Trying substitutions in a minibinder against a cyanobacterial transposase family protein

The target was a transposase family protein from Cyanophyceae, possibly just one domain of it, and the binder was a helical minibinder of 67 residues.

Target sequence: MDFHLDSLLNLPNVTVFTHRQRADSIILQLELLNEGIICPHCQKYSDELNQNRPILVRDLSISGRAVYLQVPRRQFYCKECKKYTTESLTWIGIGRNYTQRYEEYIYEKVKVLTVEQVSQDEGISVQKIKIIFHRMSQSQKDWRHSKDLNSRSNNKLKFITEIKAI

Starting binder: SEEARRNGELLRQARELVALLKAGRGPNNAYERALAFHRAARASGDEDFRQEQIAIVDEIFDLTLEQ

Modelled complex:
Amino acid sequence: MDFHLDSLLNLPNVTVFTHRQRADSIILQLELLNEGIICPHCQKYSDELNQNRPILVRDLSISGRAVYLQVPRRQFYCKECKKYTTESLTWIGIGRNYTQRYEEYIYEKVKVLTVEQVSQDEGISVQKIKIIFHRMSQSQKDWRHSKDLNSRSNNKLKFITEIKAI
Amino acid sequence: SEEARRNGELLRQARELVALLKAGRGPNNAYERALAFHRAARASGDEDFRQEQIAIVDEIFDLTLEQ
């Protein structure tokens, strides 16, 4: 256990179990600190693990090297509901292979670099970068439907339209 | 020695898990078993065993990612 790595990672309810080096990247293998979940159907605690099939999730780079988190993808059985539930995490979107903060980072890069340049820099296909940008743009619109109207929204919509034309 | 026998059995079990995973017959708890193998290897004072077992278990970790 490395308390310094946990602090650097700054994700809730995780600890770094071990790490593995690759040529240009690091895999941080995580454990989740919670032993069970709250069943979304009956709201009872469930800790009967059925399977754990970890996934790789891209996160922010450390010291110039790409970081992948090996994240438990645990399925629990609820005795009350007799159903299986796959655990979800607040810092990874459902069905995604990127942390939310990495998607935010990509979103900011595409504002100042071409999608092709970001694709080359990050090793992610142009199509996946466009998908990330579209999702983050919708999230920003939802947050920004407050009191700041019109002029800034028009500039952002123009940028989004140009990305879609590529 | 008893330790050497135990380490040999752990190596055999980890290699068997690798073979099962490569054959598409890995148990549902393969990842949890790999965690246990890794913890036991880290606790061992036998450096040669530790290095060999961790290398096998790292392969198990990679195989469980590919499912």
């Amino acid at each position: 256990m490395d308390f310094h790595l946990d602090s650097l990672l700054n994700l809730p309810n995780v600890t770094v179990f071990t790490h593995r080096q690759r040529a240009d990247s690091i895999i941080l293998q995580l454990e989740l600190l919670n032993e069970g979940i709250i069943c979304p159907h009956c709201q009872k605690y469930s800790d009967e693990l059925n399977q754990n099939r970890p996934i790789l999730v891209r996160d922010l780079s450390i010291s110039g090297r790409a970081v992948y988190l090996q994240v438990p993808r645990r399925q629990f059985y609820c005795k009350e509901c007799k159903k299986y539930t796959t655990e979800s995490l607040t810092w990874i979107g459902i069905g995604r292979n990127y942390t939310q903060r990495y998607e935010e980072y990509i979103y900011e890069k595409v504002k100042v670099l071409t999608v092709e340049q970001v694709s080359q820099d990050e090793g992610i296909s142009v199509q996946k970068i466009k998908i990330i940008f579209h999702r983050m743009s919708q999230s920003q619109k939802d947050w920004r439907h407050s009191k700041d109207l019109n002029s800034r929204s028009n500039n952002k919509l123009k940028f989004i339209t140009e990305i879609k034309a590529i | 020695s008893e330790e050497a026998r135990r380490n040999g059995e752990l190596l055999r079990q980890a290699r068997e898990l690798v073979a099962l995973l490569k054959a598409g017959r890995g148990p549902n708890n393969a990842y949890e078993r790999a965690l246990a193998f890794h913890r036991a290897a880290r606790a061992s004072g036998d450096e040669d065993f530790r290095q060999e077992q961790i290398a096998i278990v790292d392969e198990i970790f990679d195989l469980t990612l590919e499912q």

The site lay mostly on the target's strands and took in F17, T18, R20, R22, Q29 to E31, L49 to L56, Q70 and P72. The binder faced it mainly with its second and third helices. All structures and effects here were computed, and none was measured by experiment. Each trial was made on the best design so far, which I call the template, and the changes always refer to binder residues.

Trial 1 was F61W in helix 3, where the phenylalanine rested against target F17 and Q29. Against the template, the predicted advantage went to the template. The variant could not be placed on the target with confidence. Perhaps the larger ring was hard to accommodate in this setting.

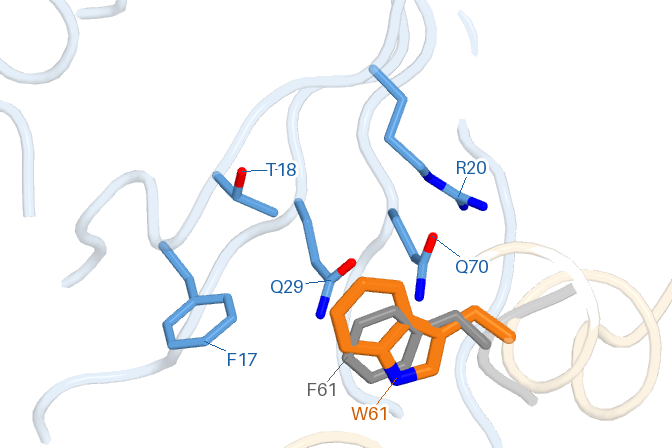
F61W beside target F17, T18, R20, Q29 and Q70, with the old side chain in gray, the new one in orange and the target's residues in blue. Dashes in these pictures mark polar contacts in a single prediction; a bond that most other predictions lack is treated as absent in the text.

Trial 2 was D46N, at a loop position with no consistent target contact. Following this change, predicted binding was essentially unaltered. The asparagine stayed clear of the target too, so the lost charge probably mattered little. The template was kept.

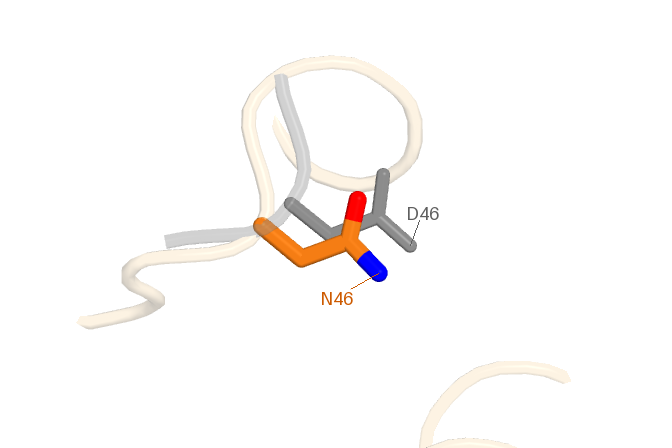
D46N, with no target residue near enough to be drawn.

Trial 3 was Y31W in helix 2. The tyrosine hydrogen-bonded to target Q29 and lay against N52 and P54. In terms of predicted binding, this was a large step backward, and no reliable pose emerged. Tryptophan is bulkier and lacks the hydroxyl, and either difference could have been responsible.

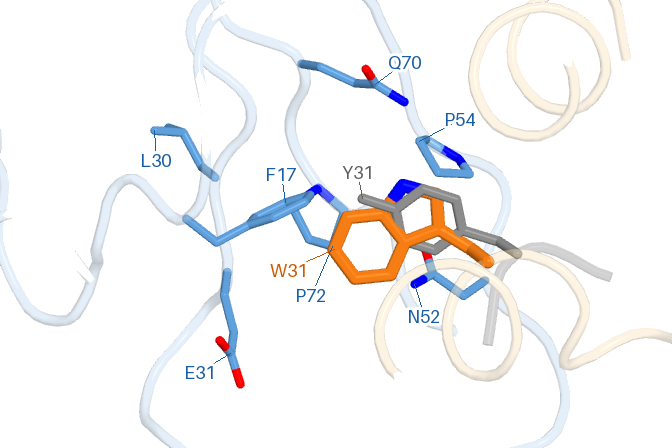
Y31W among target F17, L30, E31, N52, P54, Q70 and P72.

Trial 4 was D62E/L65E in helix 3. D62 formed salt bridges with target R20 and R22, while L65 nestled among target P54, I55, L56 and Q70. The pair seemed to hurt modelled binding, and the pose became uncertain. A carboxylate in that largely nonpolar patch is the natural suspect, but lengthening the acid at 62 may also have contributed.

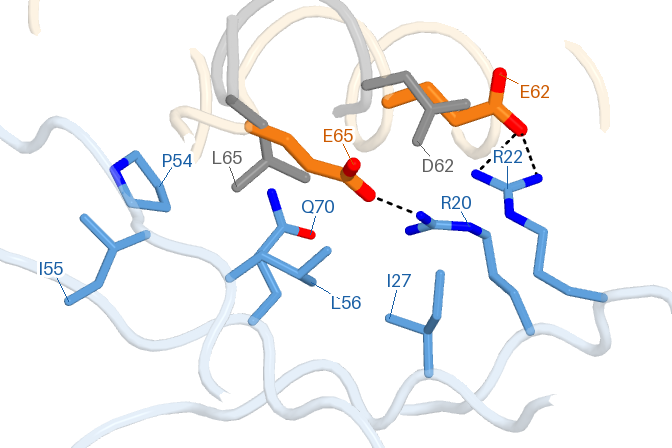
D62E/L65E with target R20, R22, I27, P54, I55, L56 and Q70.

Trial 5 was E32R/R39P in helix 2. E32 touched target L49 and hydrogen-bonded to N52; R39 leaned on target F17 and paired with target E31. The predictions favored the template by a wide margin, and the variant had no dependable pose. Proline tends to break helices and the other change reversed a charge, so there were two plausible causes.

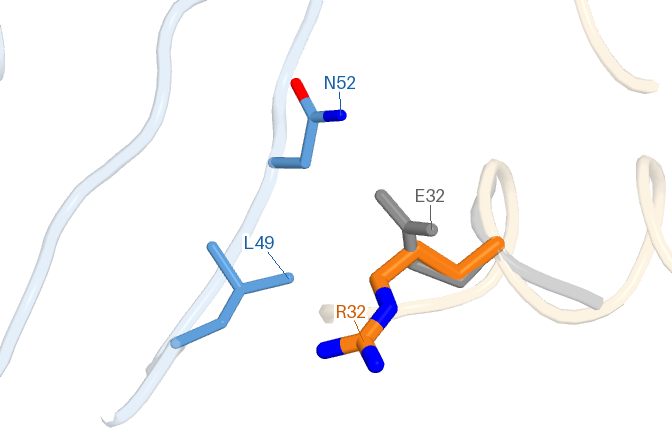
E32R near target L49 and N52, with the variant laid onto the earlier design's pose.

Trial 6 was R42Y/D58E. R42 in helix 2 lay against target F17 and hydrogen-bonded to its backbone, and D58 in helix 3 touched target R20. After these changes, predicted binding was reduced. E58 still reached target R20, but Y42 had no lasting contact. Losing the arginine's hold on the strand may explain it, though neither change was tried alone.

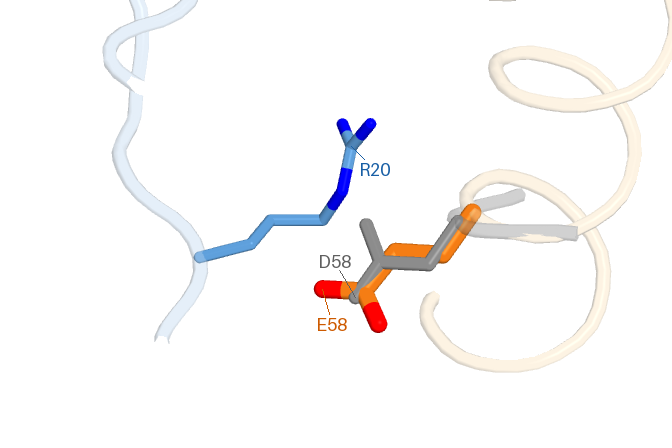
D58E next to target R20.

Trial 7 was L35N/T64L. L35 in helix 2 sat against target F17, and T64 in helix 3 only grazed target P54. For predicted binding, this was an improvement, and it became the template. N35 kept the contact with target F17 and added hydrogen bonds to target Q29 and E31, while L64 settled onto target P54. Binder Y31 moved its hydrogen bond from target Q29 to E31, and binder R39 lost its salt bridge. The polar bonds, the fuller nonpolar contact or both could have supplied the gain.

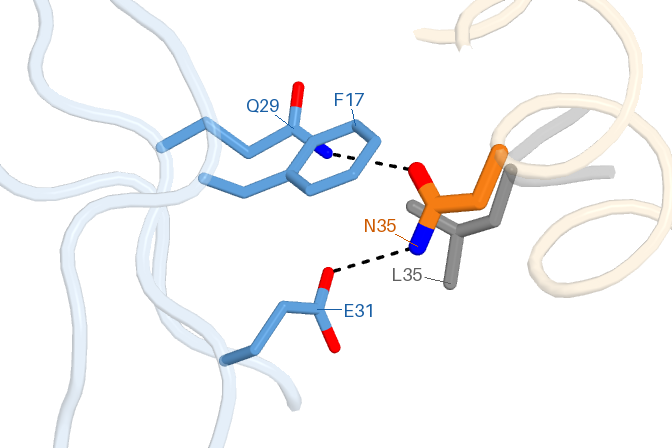
L35N with target F17, Q29 and E31.

Trial 8 was F61W again, with the phenylalanine now touching target Q29 and Q70. This time the change seemed to help modelled binding greatly, and it was carried forward. W61 spread across target F17, T18, R20 and Q29, and binder Y31 now hydrogen-bonded to target Q29 and Q70. The broader ring presumably covered more of the sheet. Since the same change had lost in trial 1, its value evidently depended on one or both of the changes at 35 and 64.

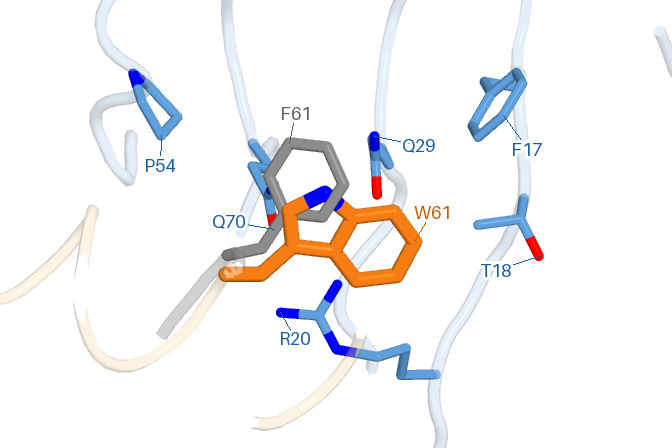
F61W with target F17, T18, R20, Q29, P54 and Q70.

Trial 9 was H38W in helix 2, where the histidine contacted target F17 and T18. Against the template, the prediction was about a tie, so H38 stayed. Tryptophan touched the same residues, suggesting that there was room for it but little more to gain.

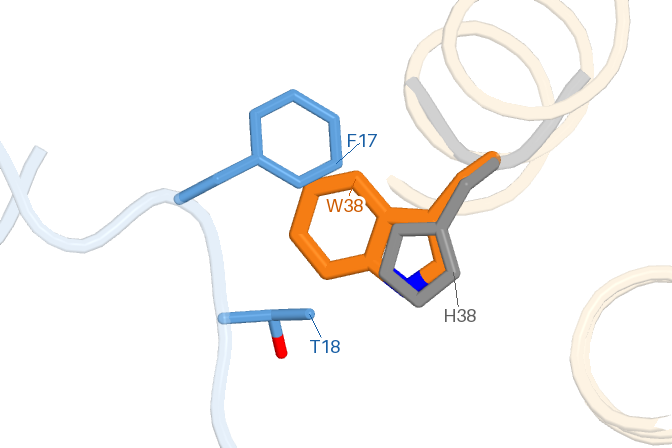
H38W beside target F17 and T18.

Trial 10 was D58L, replacing an aspartate that in this template formed a salt bridge with target R20. Following the change, computed binding was reduced. Leucine hardly reached the arginine, and the likely cost was a lost charge pair with no packing to replace it.

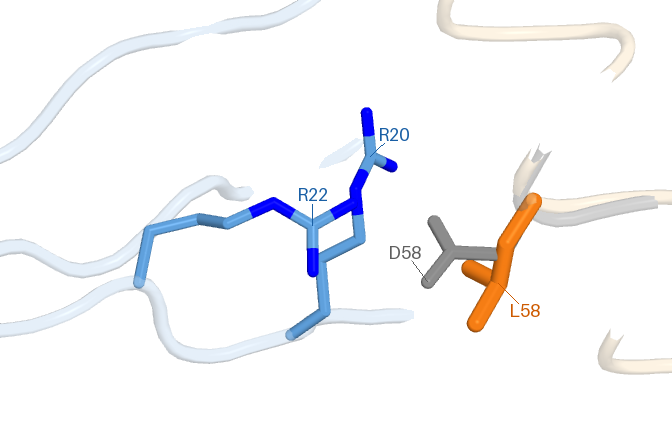
D58L near target R20 and R22.

Trial 11 returned to Y31W. The tyrosine now hydrogen-bonded to target Q29 and Q70 and packed against N52, P54 and P72. In predicted binding, this was a step backward. W31 kept that packing and touched target Q70, but made neither hydrogen bond, and binder L65 came off target P54. I would infer that tyrosine's size and hydroxyl suited this partly polar spot better.

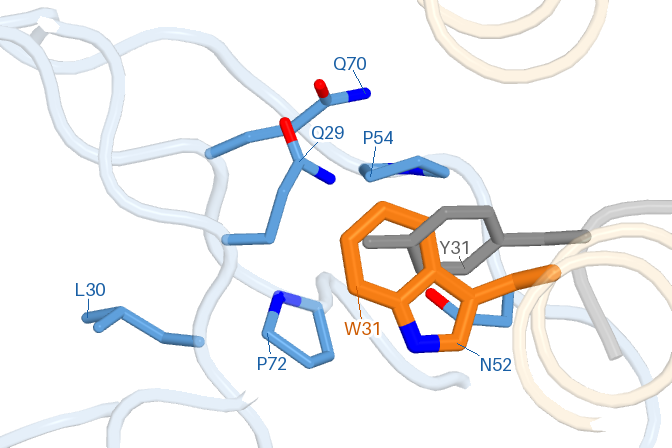
Y31W among target Q29, L30, N52, P54, Q70 and P72.

Trial 12 was N35D. The asparagine lay on target F17 and hydrogen-bonded to Q29. The change seemed to hurt predicted binding badly. D35 only brushed target F17 and made no bond to Q29. The two side chains are nearly the same shape, so the likely problem was a negative charge close to target E31.

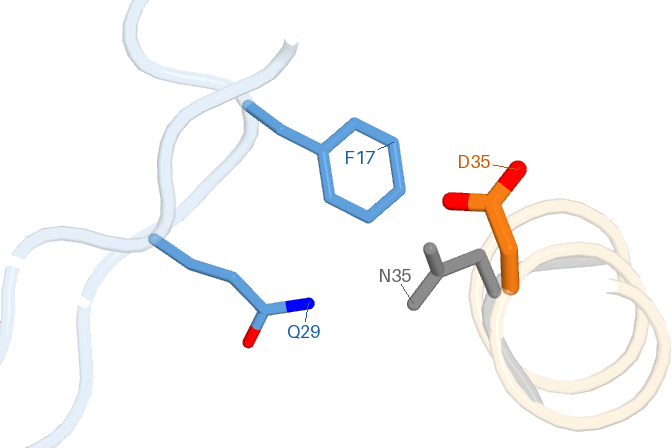
N35D with target F17 and Q29.

Trial 13 was Y31W/E32Q. Y31 had the contacts described in trial 11, and E32 both touched and hydrogen-bonded to target N52. The predicted advantage lay heavily with the template. W31 again packed without hydrogen bonding, and Q32 left target N52 and merely skimmed L49. The drop exceeded that for Y31W alone, suggesting that the glutamate contributed something its amide could not.

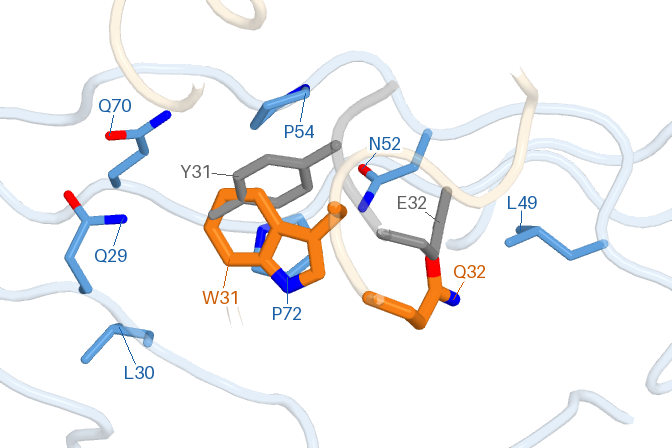
Y31W/E32Q with target Q29, L30, L49, N52, P54, Q70 and P72.

Trial 14 was H38F/L65S. H38 contacted target F17 and T18, and L65 filled the patch at target P54, I55, L56 and Q70. With these changes, predicted binding fell sharply. F38 kept the histidine's contacts, whereas S65 traded all the leucine's packing for a hydrogen bond to target Q70. Given that position 38 had tolerated tryptophan, serine was the likelier cause, although it was not isolated.

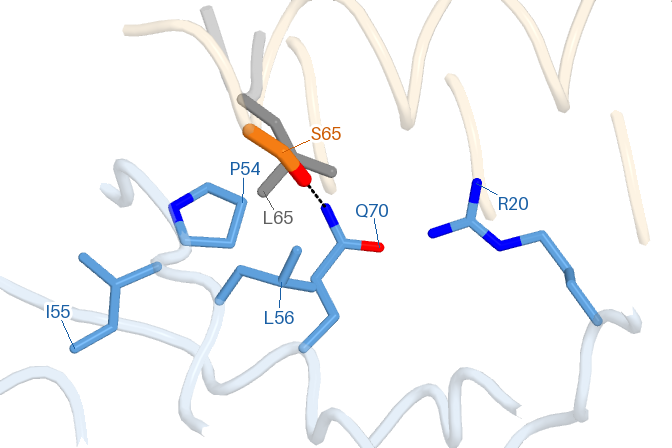
L65S with target R20, P54, I55, L56 and Q70.

Trial 15 was L64W, at the leucine resting on target P54. In terms of modelled binding, it was a major setback. W64 touched target R53 as well as P54, but binder Y31 lost target P72 and binder D58 lost its salt bridge. The bulky ring may have shifted how the helices sat.

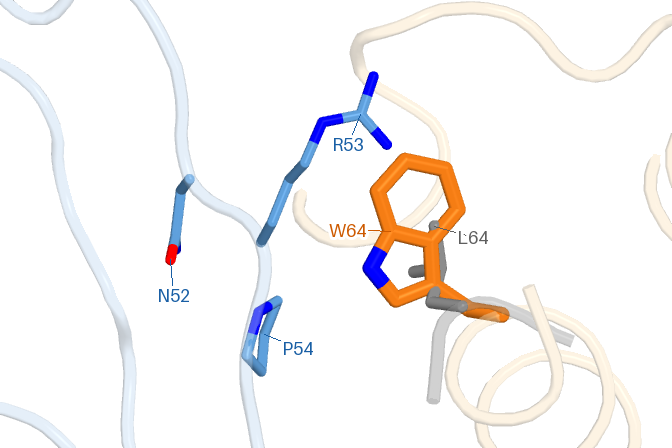
L64W beside target N52, R53 and P54.

Trial 16 was E32L, at the glutamate hydrogen-bonded to target N52. The change appeared to damage predicted binding severely. Leucine made only glancing contact with target L49 and N52. Together with the glutamine result, this suggested that the position needed the carboxylate.

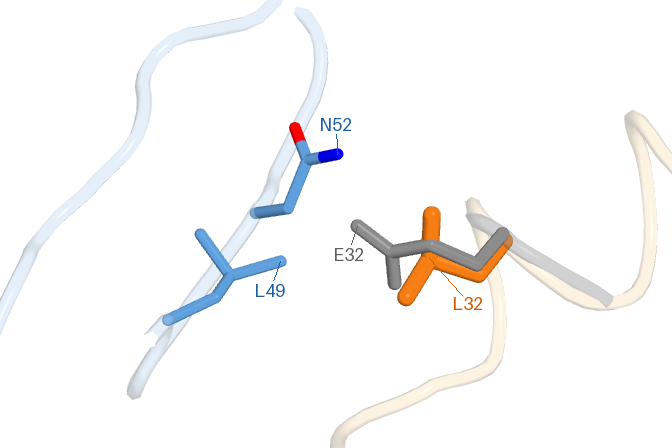
E32L near target L49 and N52.

Trial 17 was L64I, again at the contact with target P54. Against the template, predicted binding came out roughly even, and leucine was kept. Isoleucine also packed on the proline, so a medium aliphatic side chain seemed sufficient, whichever way it branched.

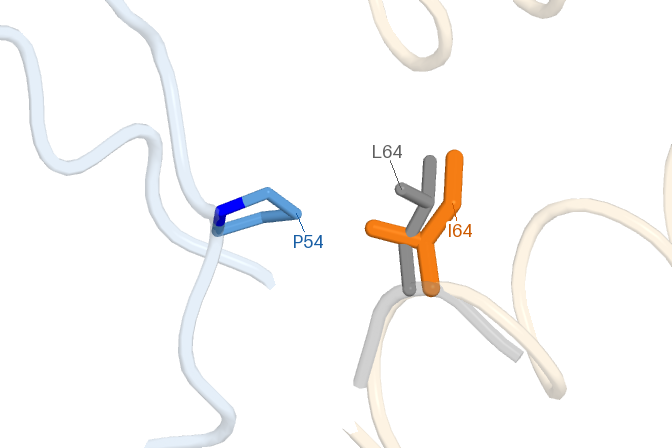
L64I against target P54.

Trial 18 was Y31F/D62Q. Y31 hydrogen-bonded to target Q29 and Q70 while its ring lay on N52, P54 and P72, and D62 formed a salt bridge with target R22. Following this pair, predicted binding was greatly reduced, and no trustworthy pose was found. A hydroxyl and a charge went at once, so their shares of the loss could not be separated.

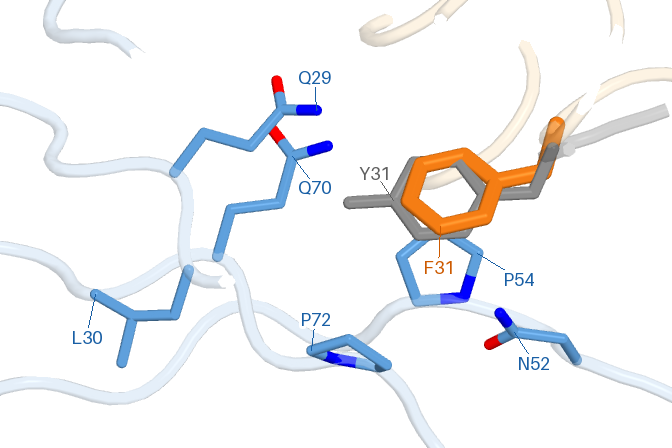
Y31F among target Q29, L30, N52, P54, Q70 and P72.

Trial 19 was N35M, replacing the asparagine that touched target F17 and hydrogen-bonded to Q29. In terms of predicted binding, it was an improvement and was adopted. M35 packed against target F17 and E31, and binder R42 regained its hold on target F17, although binder Y31 lost its bonds to target Q29 and Q70. Apparently position 35 did not need a hydrogen bond, and a flexible, uncharged side chain could do better by packing.

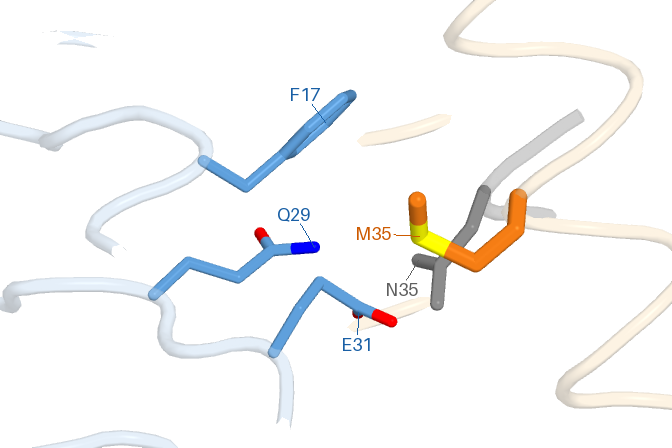
N35M with target F17, Q29 and E31.

That variant was the best overall, differing from the start by L35M/F61W/T64L. It had a confidently modelled interface and was predicted to bind far better than the starting design.

Final binder: SEEARRNGELLRQARELVALLKAGRGPNNAYERAMAFHRAARASGDEDFRQEQIAIVDEIWDLLLEQ

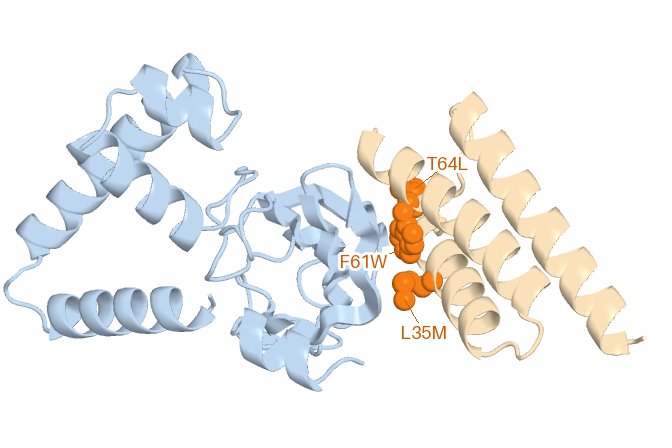
The final complex, with the target in pale blue, the binder in pale orange and the side chains that differ from the start as orange spheres.

For this target, the predictions favored covering two nonpolar patches. Around target F17, that meant methionine at binder 35, supported by H38, R39 and R42, the last also bonding to the target's backbone. Around target P54, I55 and L56, it meant leucine or isoleucine at binder 64 and leucine at 65. Between the patches, tryptophan at binder 61 was favored over target Q29, but only once 35 and 64 had changed.

The predictions also favored keeping tyrosine at binder 31, with its ring on target N52, P54 and P72 and a hydrogen bond whose partner varied and ended as target E31. They preferred glutamate at binder 32 for target N52, and aspartates at 58 and 62 facing target R20 and R22. They argued against aspartate at 35, tryptophan at 31 or 64, and leucine at 32 or 58. The warnings against a polar residue at 65, proline at 39 and replacing R42 or D62 were less certain, because those changes only ever came in pairs.